Q: The target is the FHA domain-containing protein from Buchananella hordeovulneris.

Target sequence: MQCADGIIISQAHATILRPDREGKVSLIASGPRFEDGVAAAGLGVGFDVPGKPGAYGSLRAGESVSHPEVGTLTLLDVKVVETPPGQVGGGNLAVYCFRPTPTFDLDTDRLTWTKDQ

Starting binder: QIDLEGPRLRFDAAERVLTVESDEDLEVDAVVIDDIAFVEIDRKLFEIPIEELERGKVTLDGQEVPVEN

Folding the sequences together gives this model.
Amino acid sequence: MQCADGIIISQAHATILRPDREGKVSLIASGPRFEDGVAAAGLGVGFDVPGKPGAYGSLRAGESVSHPEVGTLTLLDVKVVETPPGQVGGGNLAVYCFRPTPTFDLDTDRLTWTKDQ
Amino acid sequence: QIDLEGPRLRFDAAERVLTVESDEDLEVDAVVIDDIAFVEIDRKLFEIPIEELERGKVTLDGQEVPVEN
Repeated sequence: MQCADGIIISQAHATILRPDREGKVSLIASGPRFEDGVAAAGLGVGFDVPGKPGAYGSLRAGESVSHPEVGTLTLLDVKVVETPPGQVGGGNLAVYCFRPTPTFDLDTDRLTWTKDQ
Repeated sequence: QIDLEGPRLRFDAAERVLTVESDEDLEVDAVVIDDIAFVEIDRKLFEIPIEELERGKVTLDGQEVPVEN
């Protein structure tokens, strides 16, 4: 599982991340799970711009979704995290590679990234 | 009299823009991608088909949330 030219993102649960400096782009990870022993999750790119289409894919490990103005998200893995007692079901993490386009205005201070891999 | 208001949604179907409004200090966000609205409220993510938003309310985690168009 490689992300040599990208940024590894571990997304603790289904939150919306804003990778750009203006906060107009959203990254989402939905439903990280294992299907038949294979990591699976929905990954998507959305915009806070009226009428602008995003991109979403229901992915298995190694599959990708791309948007020409943002870049490519590739699902790498799902990590099972034991749910804290009593409150919320499912603590799985989606681990994916984000390869932004060369012109994307990435805000490295806004995201939590893992430099492993 | 203190009014406790839960989150409310505002959906512009023509522009495909969804906004979450709350009088409380809840962490809220939303984005529409294709025909699916993703709504984050208090670190939970809900997936709502945009056609359901046009009904004026939706049920999230057992709670009715009003939707203004």

All structures and binding effects here are computed predictions rather than measurements.

What does D29->F + I33->L do to the binder?

A: Predicted affinity decreases, so the start remains the running best. Both positions lie in the binder's third strand. D29 forms a salt bridge with target R18, which phenylalanine cannot make, while I33 lies against the target strand at G44 to G46. The variant has no reliable pose, leaving each mutation's share unclear.

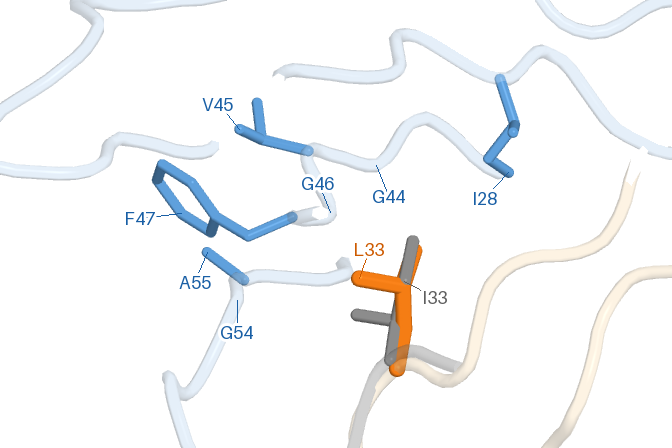
I33->L near target G44, V45 and G46, with the variant overlaid on the earlier pose (old side chain gray, new orange, target blue). Throughout, dashed lines are the polar contacts of just the one model drawn; the discussion ignores those that don't recur across predictions.

Q: And D29->F + E40->R?

A: Computed binding goes down, again without a dependable pose. Besides removing the salt bridge, this replaces fourth-strand E40, which hydrogen-bonds to the backbone of target I16. Two acids disappear and a positive charge arrives, perhaps a poor match for the region around target R18.

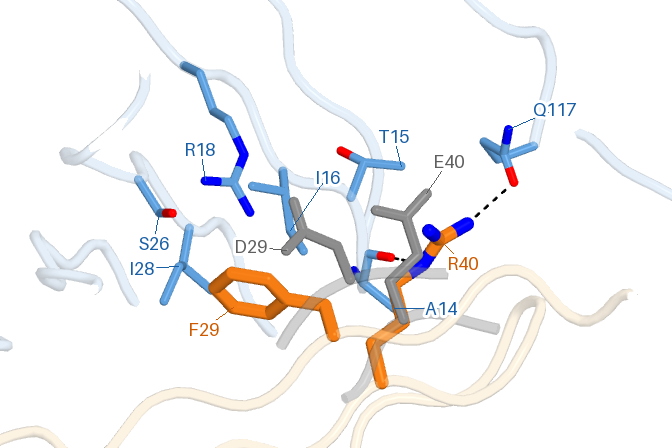
D29->F + E40->R with target T15, I16 and R18.

Q: How does V17->F + I36->R fare?

A: The pair is predicted to strengthen binding and becomes the running best. In the second strand, V17 reaches only target P50, whereas F17 spreads across target D48, V49 and P50. Fourth-strand I36 has no consistent partner, but R36 rests against target Y56. A broad ring and a long side chain plausibly both cover more surface, though neither is tested alone.

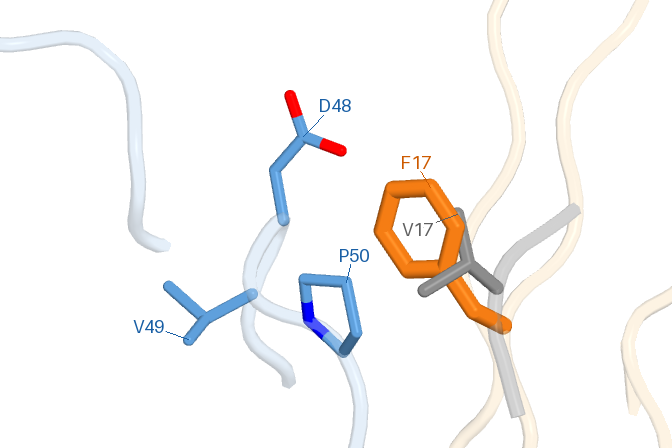
V17->F beside target D48, V49 and P50.

Q: What about F17->M + R36->Y?

A: Predicted affinity decreases sharply, and the binder cannot be placed with confidence. The mutations replace the ring on the target's P50 loop and the arginine on target Y56. Flexible methionine may be a poor substitute for a flat aromatic face.

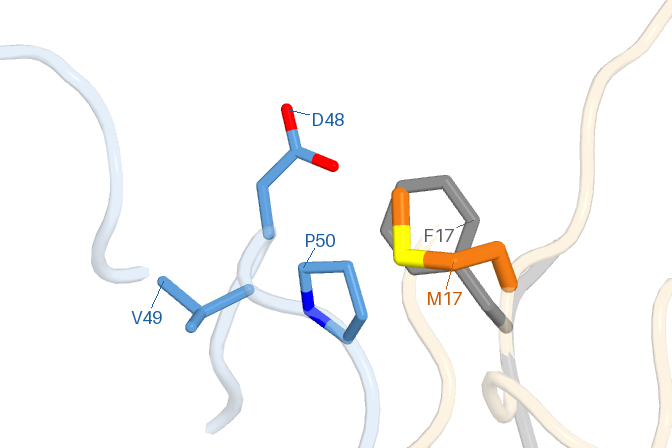
F17->M beside target D48, V49 and P50.

Q: What happens with F17->T + F38->I?

A: This is computed to be highly unfavorable. F17 covers the target's P50 loop, and fourth-strand F38 contacts target I28 and Y56. No trustworthy pose emerges, but shorter, branched side chains probably cannot fill the space of those rings.

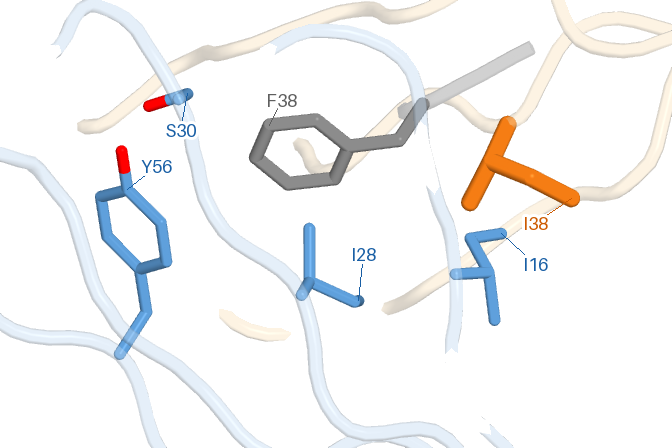
F38->I among target I16, I28, S30 and Y56.

Q: And E15->L + E40->P?

A: Computed binding goes down steeply, with no settled pose. In the running best, loop residue E15 lies on target P50 and makes a backbone hydrogen bond with target G51, while E40 hydrogen-bonds to target T15 and I16. Proline cannot supply those side-chain bonds and may distort the strand.

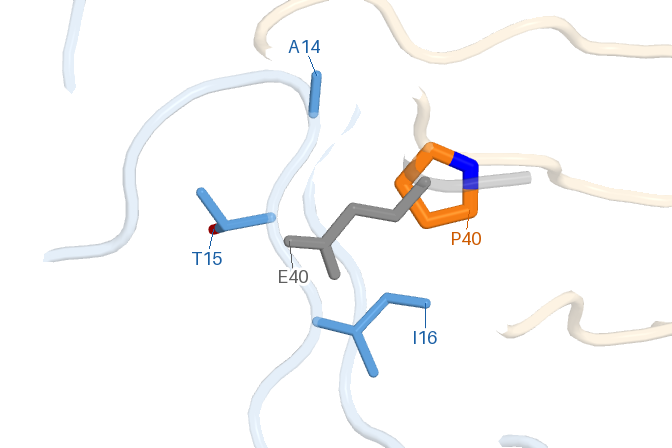
E40->P near target A14, T15 and I16.

Q: What comes of E15->S + D29->S?

A: The pair is predicted to be very damaging, and the placement is uncertain. Serine offers less surface to target P50 and no charge to target R18, so both interactions may suffer.

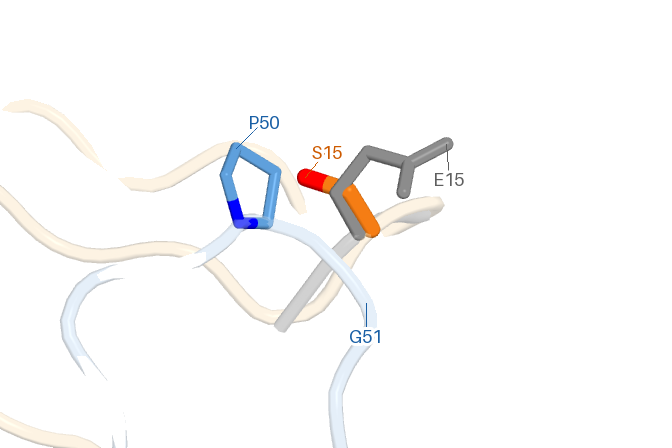
E15->S beside target P50 and G51.

Q: How about F17->S + R43->N?

A: Predicted affinity decreases greatly, and no pose is convincing. Loop residue R43 only grazes target A14, so losing F17's broad contact with the target's P50 loop is the likelier cause, though the two are not separated.

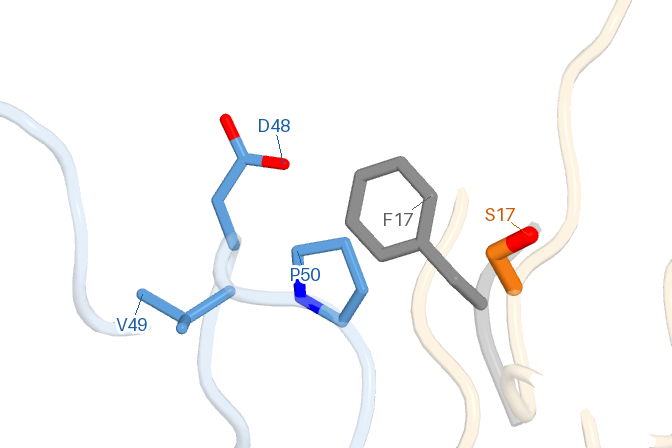
F17->S beside target D48, V49 and P50.

Q: What is the effect of E40->Q + K44->G?

A: Computed binding goes up, making this the running best. Q40 keeps the hydrogen bond to the backbone of target I16 but loses the one to target T15. In the fifth strand, K44 just brushes target A14, and G44 also brushes target V88 and G89. Binder R43 now contacts target T15 and Q87 and forms a backbone hydrogen bond with target G89. Glycine may let this segment settle closer, although the gain belongs to the pair.

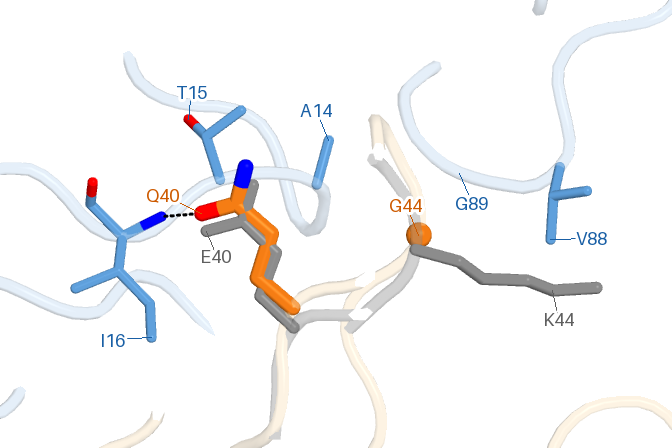
E40->Q + K44->G with target T15, I16, V88 and G89.

Q: And E15->P + F38->M?

A: These are predicted to weaken binding. P15 stays against target P50 but loses the backbone bond to target G51, consistent with proline's missing amide hydrogen. M38 keeps target I28 and trades target Y56 for A14, I16 and S30. Binder V31 and I33 also lose some packing, which may offset the new contacts.

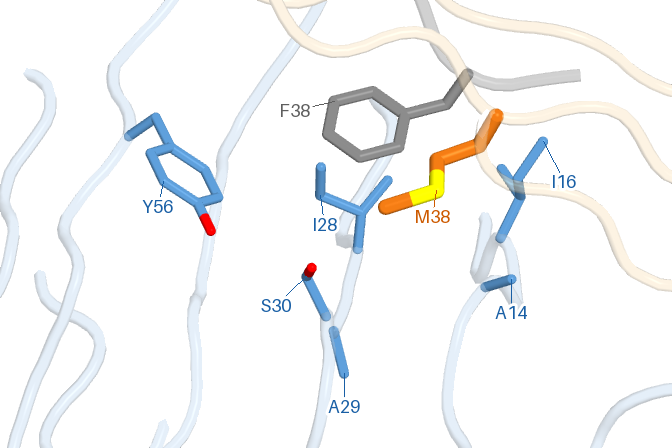
F38->M among target A14, I16, I28, S30 and Y56.

Q: What does V31->F + R36->K give?

A: Predicted affinity decreases substantially, and the binder adopts another pose. Third-strand V31 fits against target S26, I28 and G46, whereas F31 hardly reaches I28. K36 leaves target Y56 for I16 and a salt bridge with D48, but sits near the target's positive R18. The ring may be too bulky for valine's place.

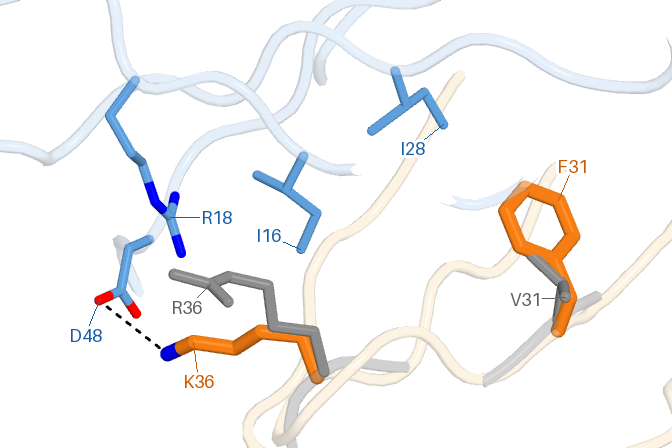
V31->F + R36->K with target I16, R18, I28 and D48, the old binder overlaid on the new pose.

Q: And E15->M + V31->Y?

A: The combination is computed to be strongly unfavorable, and the pose changes here too. M15 has no lasting contact in place of those with target P50 and G51. Y31 abandons valine's site for target S30 and Y56, hydrogen-bonding to the latter. Both aromatic substitutions accompany a shifted binder, suggesting limited room at position 31.

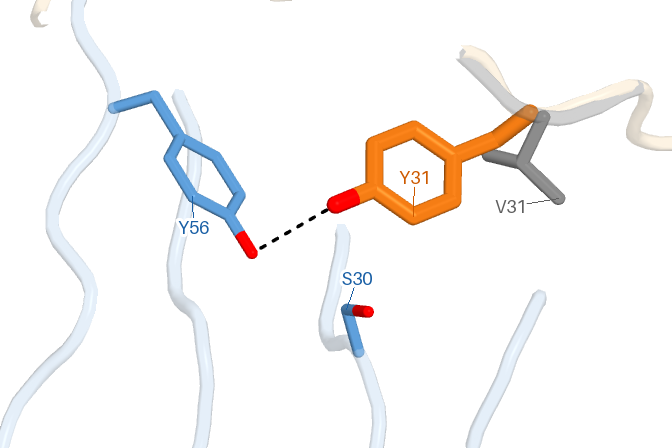
V31->Y near target S30 and Y56, the old binder overlaid on the new pose.

Q: What about E15->S + G44->R?

A: Computed binding goes down. S15 lets go of target P50 and G51, and R44 contacts target P53 instead of the V88 region. Binder R43 loses its backbone bond to target G89, as does binder L45 to target H13. A large side chain at 44 may prevent a close approach, but S15 could also contribute.

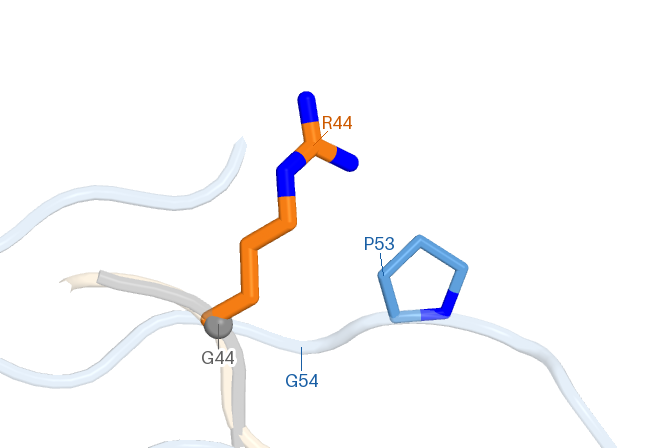
G44->R near target P53 and G54, the old binder overlaid on the new pose.

Q: How does I33->V + F38->Y turn out?

A: It is predicted to be advantageous and becomes the running best. The smaller V33 keeps target I28, G44, V45 and Y56 while giving up G46, G54 and A55. Y38 keeps target I28 and exchanges Y56 for A14 and I16. Binder D34 now meets target Y56, and binder R36 leaves it. The hydrophobic center may fit better after this rearrangement; no hydrogen bond from the new hydroxyl explains it.

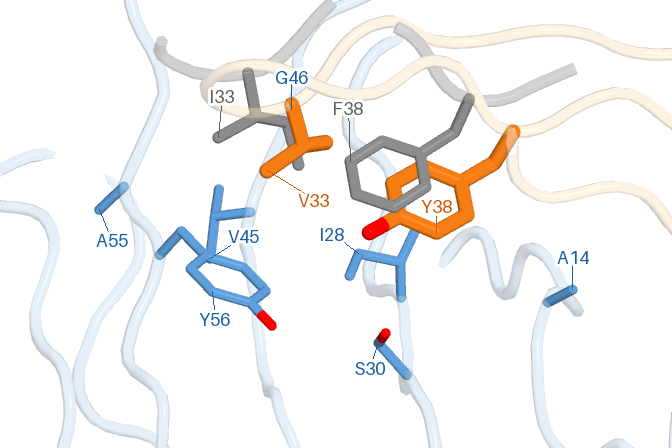
I33->V + F38->Y with target A14, I28, V45 and Y56.

Q: And E15->Q + A30->I?

A: Predicted affinity decreases markedly. Q15 retains glutamate's packing and hydrogen bonds at target P50 and G51. Third-strand A30 only skims target I16 and R18, while I30 makes a backbone hydrogen bond to R18. These contacts do not account for the loss.

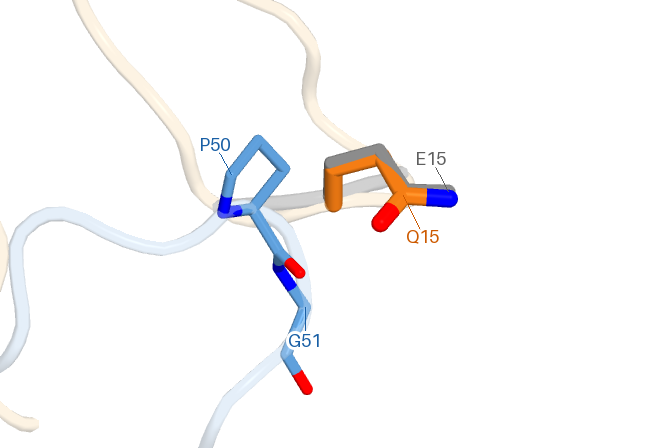
E15->Q beside target P50 and G51.

Q: What follows from D29->R + Y38->F?

A: They are predicted to weaken binding severely. R29 hydrogen-bonds to the backbone of target I16, but replaces the salt bridge with a positive charge next to target R18. F38 keeps tyrosine's partners and adds target S30, so charge repulsion seems the more likely cause.

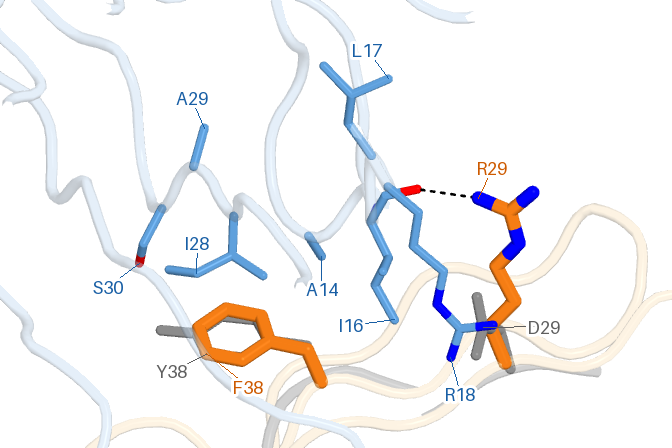
D29->R + Y38->F with target A14, I16, R18, I28 and S30.

Q: What about D29->F + E47->L?

A: Computed binding goes far down, with no credible pose. Fifth-strand E47 lies against target H13 and hydrogen-bonds to target S30. Hydrophobic replacements can supply neither that bond nor D29's salt bridge to target R18, which probably matters.

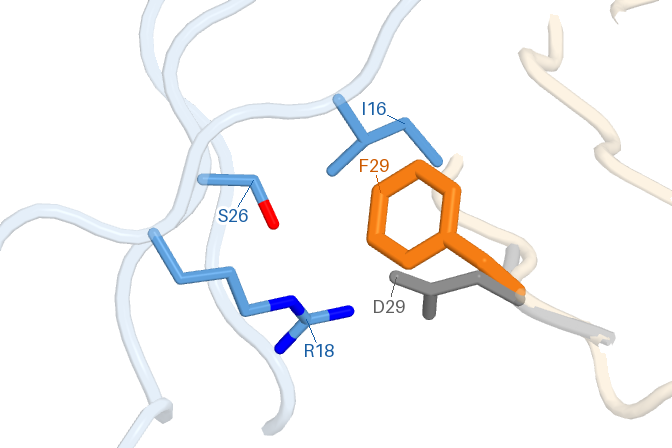
D29->F near target I16, R18 and S26, the variant overlaid on the earlier pose.

Q: And D29->S + L45->K?

A: This is computed to be unfavorable. S29 makes only glancing contact with target I16 and R18. In the fifth strand, K45 keeps target A14 and T15 but loses leucine's packing on target G89 and Q117 and its backbone bond to target V88. Binder F46 and D61 also leave V88. The missing salt bridge and the loosened loop contact may both count.

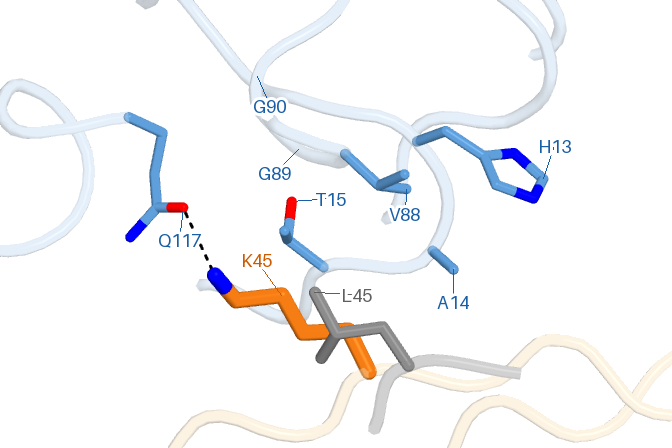
L45->K among target A14, T15, V88, G89 and Q117.

Q: Which design is best overall?

A: The one from round 14, carrying V17->F + I33->V + I36->R + F38->Y + E40->Q + K44->G. Its predicted binding is much stronger than the start's, and its interface is modelled with confidence.

Final binder: QIDLEGPRLRFDAAERFLTVESDEDLEVDAVVVDDRAYVQIDRGLFEIPIEELERGKVTLDGQEVPVEN

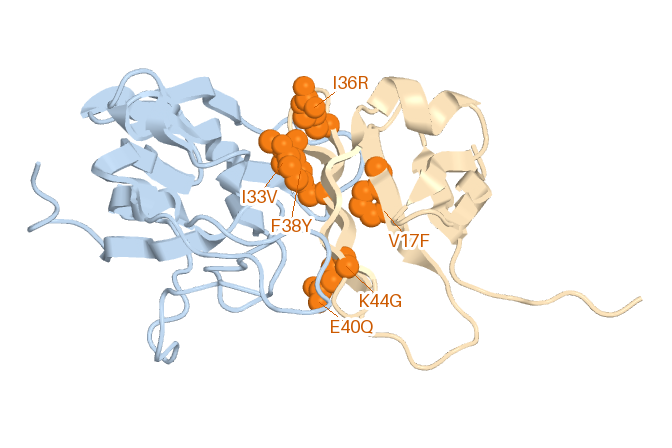
The final complex, with the target pale blue, the binder pale orange and side chains differing from the start as orange spheres.

Q: What does this target want from a binder?

A: The predictions favor a hydrophobic center, with compact V31 and V33 against the target's strands and aromatic Y38 over target A14, I16 and I28. They also favor a ring at binder position 17 on target D48 to P50, and leucine at 45, with glycine before it, beside the target's V88 loop.

The preferred polar partners are binder D29 for target R18, E47 for target S30, and E15 for target P50 and G51. Glutamine suits binder position 40, near target I16.

The predictions argue against removing the acid at 29 or 15, trading the rings at 17 or 38 for nonaromatic side chains, and placing rings at 31 or arginine at 44. Because every round changes two residues, these single-position preferences remain inferences.